# An antibody Fv against a MoaF-like domain

The starting design is an antibody Fv that sits across two neighbouring turns of a MoaF-like domain-containing protein from Acetobacteroides. The binding outcomes described here, like the structures, come from computational prediction rather than experiment.

Target: MKVLHLLIGVVLVGTISCQQQKKGEDRIVVTSEESSDSTRVIGKRLRLTYPEYTVFESFKSDSTITWTSVNIDGEREEGSESISYFLVEDNIHFVGWITANGDVVSQVLDTKGMKVYTVVSKPSGVNKSVKRKGEVLSGTIKFLK

Starting Fv: VH: QVQLQQSGPELVRPGASVKMSCKASGYTSTDYFMHWVKQRPGQALEWIGMIKPSNDKVTLNQKFRGKATLNVDKSSNTAYMQLSSLTSEDSAVYYCARSSRRKKYWGQGTTLTVSS VL: DIQMTQSPASLSASVGETVTITCRASENMIIPLTWYQQKQGKSPQLLVYNIKFRQEGVPSRFSGSGSGTQFSLKINSLQPEDFGGYFCQHLFGSSNTFGGGTKLEVK

Binder residues carry H: (heavy chain) or L: (light chain), and target residues have no prefix. Numbering is sequential along each chain.

The heavy chain meets the target's acidic residues. H:H35 and H:S99 hydrogen-bond to D73, H:F33 lies against D73 and E75, and H:K52, H:R101 and H:R102 form salt bridges with E75, E135 and E52, respectively. The light chain covers T49 to T54 and the hairpin from V70 to R76. Each candidate is made from the template, the best design so far, and compared with it.

## H:Y32->W, H:R102->N and L:I30->F

H:Y32 grazes D73, L:I30 rests on F56, and H:R102 contacts P51 and pairs with E52. With all three replaced, predicted binding is weaker, and the starting design remains the template. No reliable pose emerges. Asparagine cannot keep the salt bridge, but the larger aromatics could also be responsible.

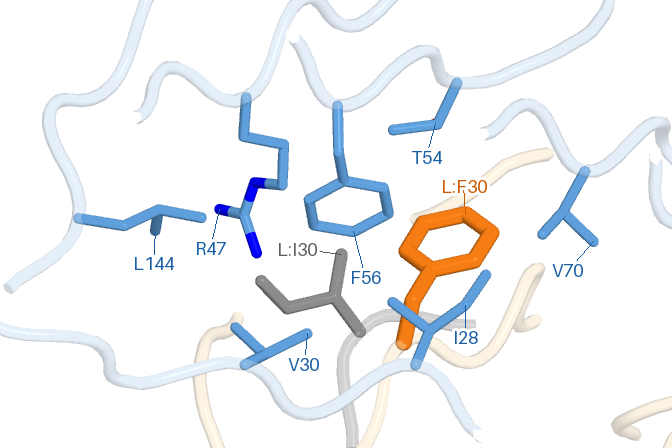
L:I30->F near T54, F56 and V70, with the old side chain gray, the new one orange and target residues blue. Dashes in these pictures mark polar contacts in a single prediction; the discussion ignores those that don't recur across predictions.

## H:S99->K, L:Y49->W and L:N50->Y

H:S99 bonds to D73 and L:Y49 leans on P51, while L:N50 hydrogen-bonds to T54 and the backbone of Y50 and Y53. This candidate is expected to reduce affinity and is dropped. Its placement is uncertain. One plausible cost is that tyrosine cannot reproduce the compact bonding pattern of the asparagine amide.

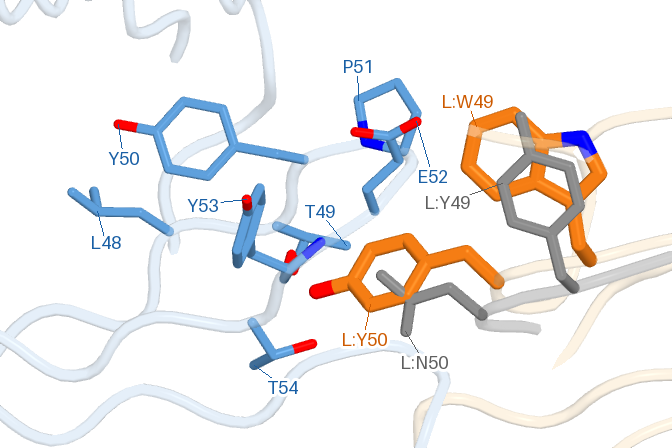
L:N50->Y and L:Y49->W beside target residues L48 to T54, with the candidate overlaid on the template's pose.

## L:N28->V

L:N28, in CDR-L1, has no persistent contact with the target. Predicted binding is essentially unchanged with valine, so the template stays. The new side chain only brushes R27, probably too peripheral a contact to matter.

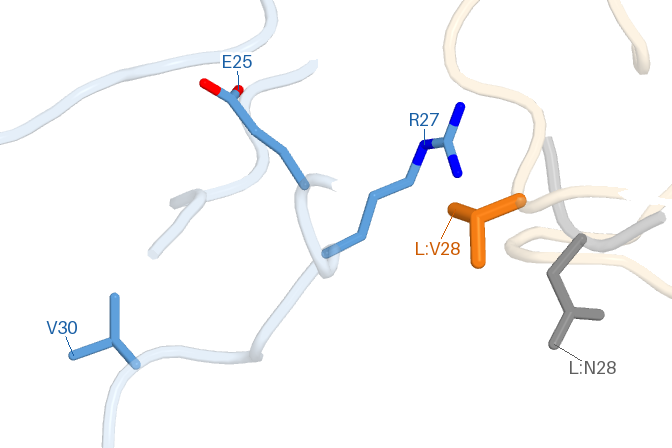
L:N28->V near E25, R27 and V30.

## L:F92->Y

L:F92, in CDR-L3, lies against V70 and R76. Tyrosine here is predicted to improve binding, and this candidate becomes the template.

The ring keeps both contacts, and the residue now hydrogen-bonds to R76. Elsewhere, H:Y32 settles against I72 and H:F33 gains a backbone hydrogen bond to D73. The added hydroxyl likely suits this spot because it offers arginine a polar partner without sacrificing aromatic packing.

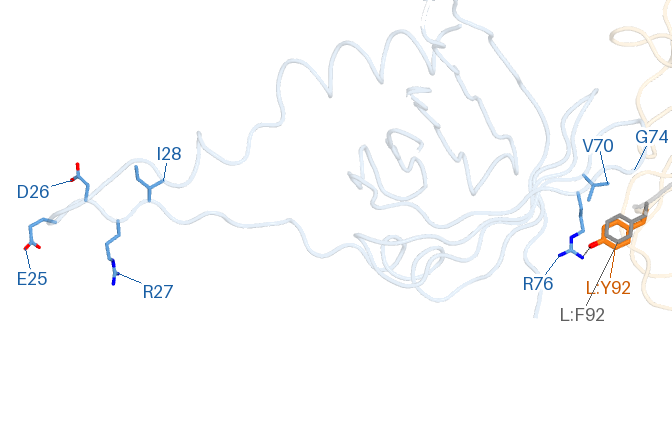
L:F92->Y with V70, G74, R76 and the E25 to I28 segment.

## H:S99->L, L:I30->A and L:F53->L

H:S99 touches I72 and bonds to D73, L:I30 contacts F56, and L:F53 covers T49, Y50 and P51. The combination is far inferior by the score and is discarded. It yields no dependable pose. Placing a greasy side chain beside a carboxylate while trimming two hydrophobic contacts may be costly, though the effects cannot be separated.

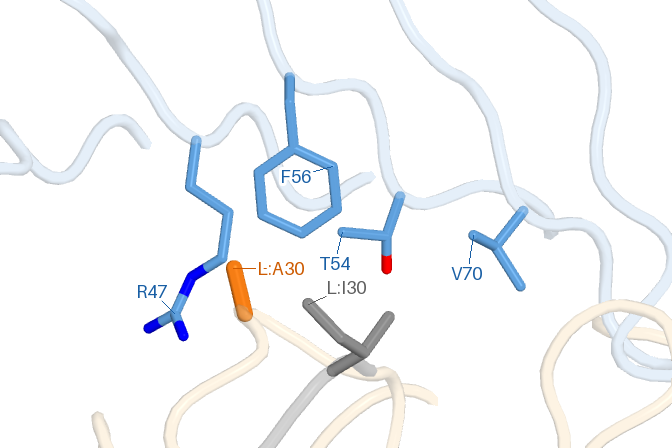
L:I30->A near R47, T54, F56 and V70, with the candidate superposed on the template's pose.

## H:F33->L and L:G93->W

H:F33 lies over D73 and E75, and L:G93 makes a backbone-to-backbone hydrogen bond with G74. Together the mutations are predicted to impair binding, and neither is kept. The binding geometry is unresolved. Tryptophan might obstruct the close backbone approach that glycine allows, but it is not tested alone.

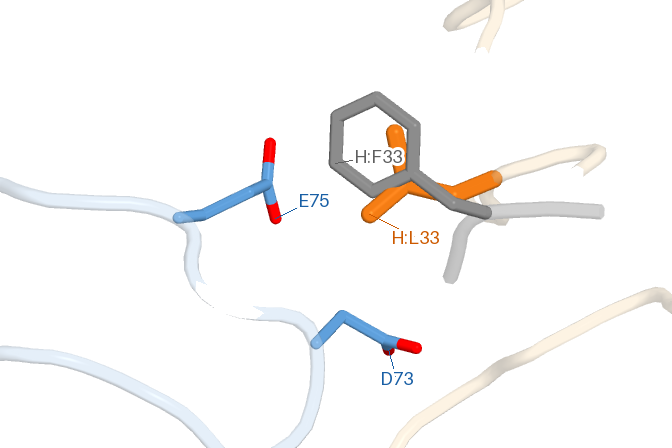
H:F33->L beside D73 and E75.

## H:F33->Y and L:L91->H

This candidate again alters the ring over D73 and E75, along with L:L91, which lightly touches V70 and I72 to G74. Predicted binding weakens, leaving the template in place. Both mutations add polarity near the hairpin tip, but without a trustworthy pose the contacts offer no explanation.

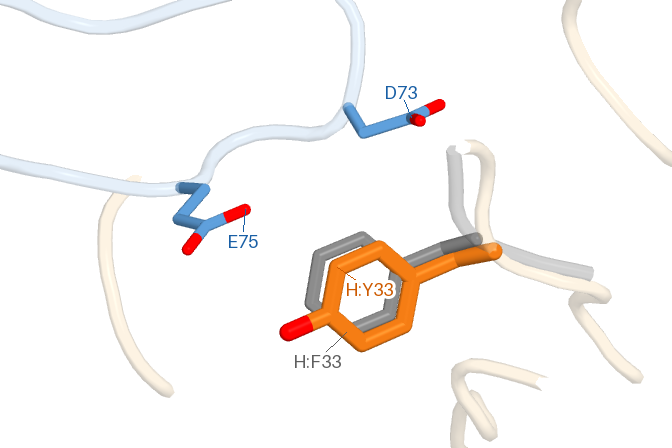
H:F33->Y beside D73 and E75.

## H:F33->L, H:S99->R and L:L91->Y

All three original residues meet D73: H:F33 by packing and a backbone bond, H:S99 by a hydrogen bond, and L:L91 only faintly. The candidate is about level with the template by the score and is not adopted.

The pose shifts. H:R99 forms a salt bridge with D73, L:Y91 lies along N71 to G74, and H:L33 still contacts D73 and E75. The backbone bond from H:33 disappears, as does the packing of H:Y32 on I72, so gains and losses may cancel. Larger side chains can evidently fit around this turn in some combinations.

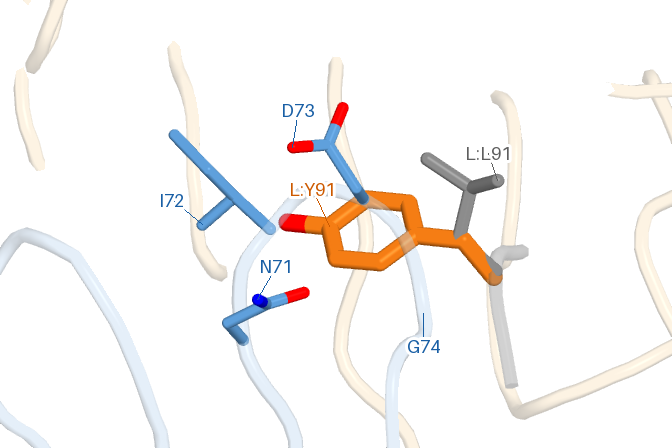
L:L91->Y along N71 to G74, with the template overlaid on the candidate's pose.

## L:Y49->F and L:L91->P

The framework residue L:Y49 rests on P51, and L:L91 skims the hairpin tip. This pair is expected to reduce affinity and is set aside. The model finds no convincing placement. Proline could distort CDR-L3 just ahead of L:Y92 and L:G93, although loss of the L:Y49 hydroxyl may contribute.

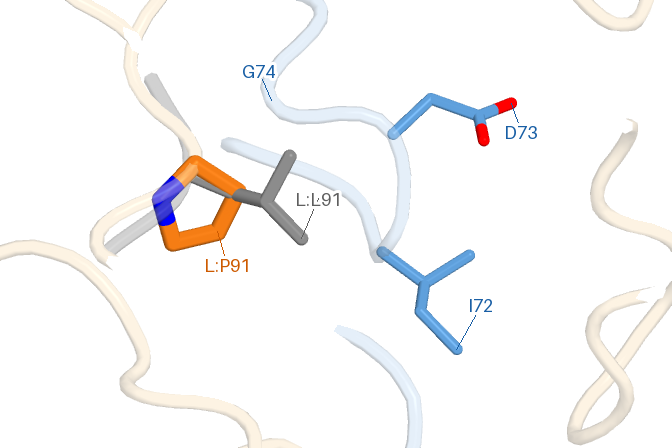
L:L91->P near I72, D73 and G74.

## H:S99->E

H:S99 sits against I72 and hydrogen-bonds to D73. With glutamate, predicted binding is much weaker, so serine stays. No pose can be trusted, but charge repulsion from D73 is the likely cause. Size alone seems insufficient, since the larger arginine is accommodated in an earlier combination.

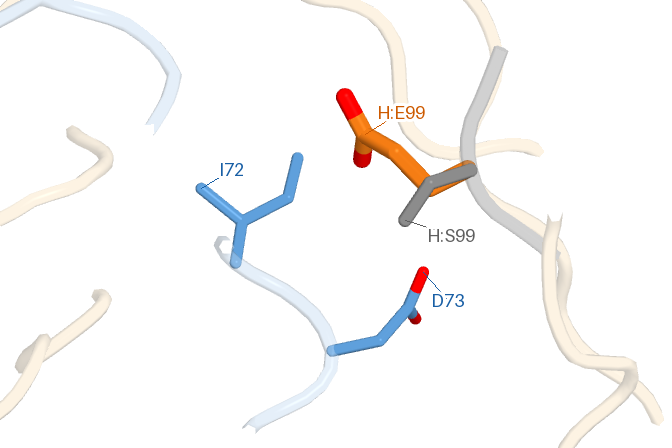
H:S99->E next to I72 and D73.

## L:Y49->K

The ring of L:Y49 contacts P51. Lysine is expected to leave affinity about the same, and the template is retained.

L:K49 still reaches P51 and adds a salt bridge with E52. However, H:R102 no longer packs against P51 and E52, nor H:H35 against D73. These losses may offset the new charge pair.

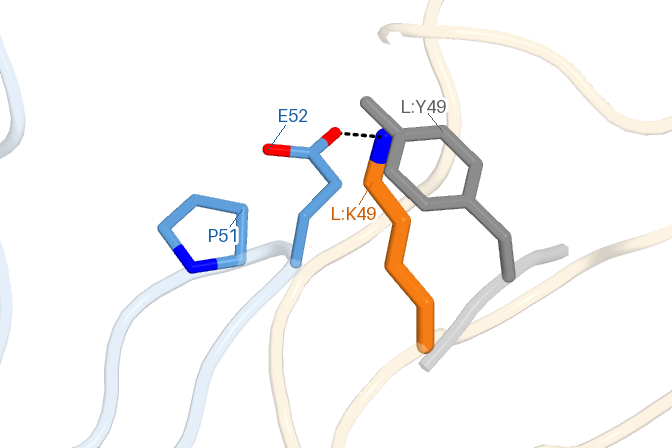
L:Y49->K beside P51 and E52.

## L:I31->G and L:N96->Q

L:I31 makes only glancing contact with V70, and L:N96 has no lasting partner on the target. The pair is expected to enhance affinity, and both mutations enter the template.

L:Q96 hydrogen-bonds to the backbone of D73, presumably thanks to its extra methylene, while L:G31 lightly touches T54 and V70. H:M50 gains packing with D73 and L:L91 with I72, whereas H:S99 loses its bond to D73 and L:I30 its packing on F56. Longer reach in CDR-L3 and less bulk in CDR-L1 may both help; neither is tested separately.

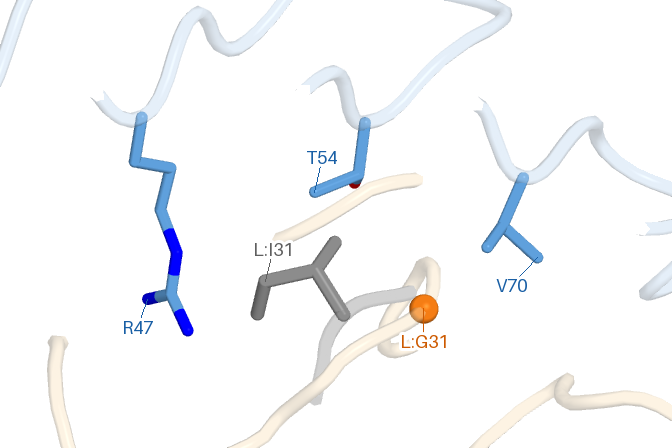
L:I31->G near R47, T54 and V70.

## L:I30->S, L:P32->T and L:Y49->K

L:I30 now only skirts T54, F56 and V70. L:P32 sits on V70 and N71, and L:Y49 on P51. Predicted binding is stronger with these mutations, and all three are carried forward.

L:T32 nestles against Y53, N71 and I72 and hydrogen-bonds to the N71 backbone. L:K49 pairs with E52, while L:S30 remains marginal. L:G31 gains a backbone bond to T54, L:L91 packs against D73, and H:S99 recovers its bond to D73. H:Y32 loses its packing on I72, and H:R102 loses its P51 packing and backbone bond to E52.

Threonine offers hydrogen-bond donors that proline lacks. Because L:Y49->K alone is neutral in an earlier template, the reshaped CDR-L1 is a plausible source of the gain, though the mutations may act together.

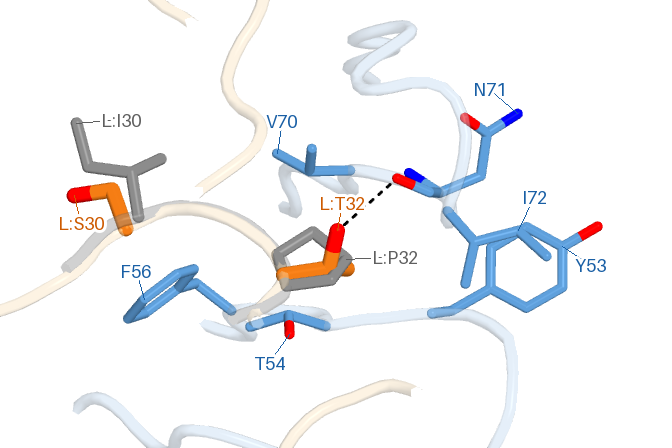
L:P32->T and L:I30->S with Y53, T54, F56 and V70 to I72.

## L:F53->I and L:L91->V

L:F53 spans T49, Y50 and P51, and L:L91 contacts D73. Shrinking both is predicted to impair binding severely, so the template stands.

L:I53 has no consistent target contact, whereas L:V91 still meets D73. CDR-L1 also loosens: L:G31 loses its bond to T54, and L:T32 its bond and packing with N71. Removal of the aromatic ring is the likelier cause, but valine's share is unknown.

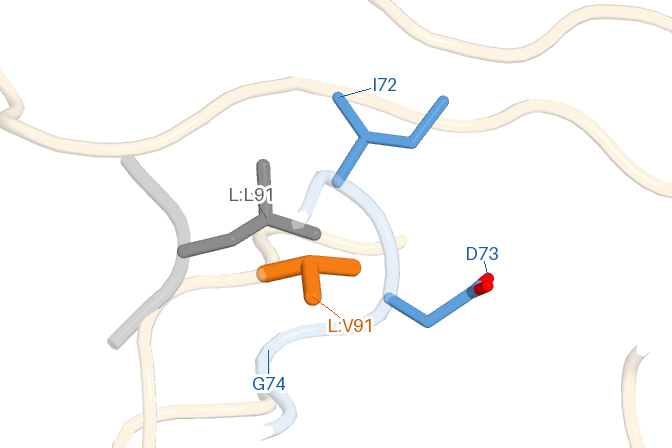
L:L91->V near I72, D73 and G74.

## The final design

The best design overall carries L:I30->S, L:I31->G, L:P32->T, L:Y49->K, L:F92->Y and L:N96->Q, with the heavy chain unchanged. Its predicted binding is far stronger than that of the starting design, and confidence in the modelled interface is moderate.

Final Fv: VH: QVQLQQSGPELVRPGASVKMSCKASGYTSTDYFMHWVKQRPGQALEWIGMIKPSNDKVTLNQKFRGKATLNVDKSSNTAYMQLSSLTSEDSAVYYCARSSRRKKYWGQGTTLTVSS VL: DIQMTQSPASLSASVGETVTITCRASENMSGTLTWYQQKQGKSPQLLVKNIKFRQEGVPSRFSGSGSGTQFSLKINSLQPEDFGGYFCQHLYGSSQTFGGGTKLEVK

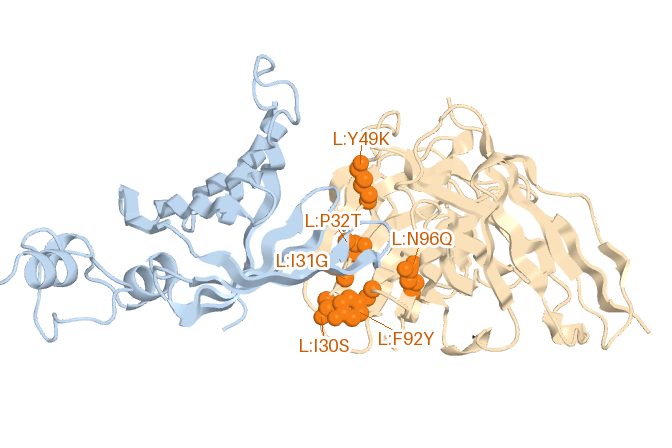
The final complex, with the target pale blue, the binder pale orange and mutated side chains as orange spheres.

## What the predictions favor

The hairpin around D73 carries much of the interface and favors hydrogen-bonding partners. H:H35 and H:S99 bond to D73, L:Q96 reaches its backbone, and L:G93 pairs with G74. H:F33 and L:L91 provide packing, and H:K52 balances E75. At L:92, the predictions prefer tyrosine, which both packs against and bonds to R76.

Along T49 to T54, they favor keeping the aromatic L:F53 and the amide of L:N50, with small residues in CDR-L1: glycine at L:31 for backbone bonding to T54, and threonine at L:32 for N71. L:K49 complements E52, although it brings no predicted gain alone. At the edge, L:K52 and L:S67 bond to T140 and K142.

The clearest thing to avoid is an acidic side chain at H:99, beside D73. Aliphatic replacements for L:F53, bulk at L:50 or L:93, and proline at L:91 also look unfavorable, though that evidence comes only from combined mutations.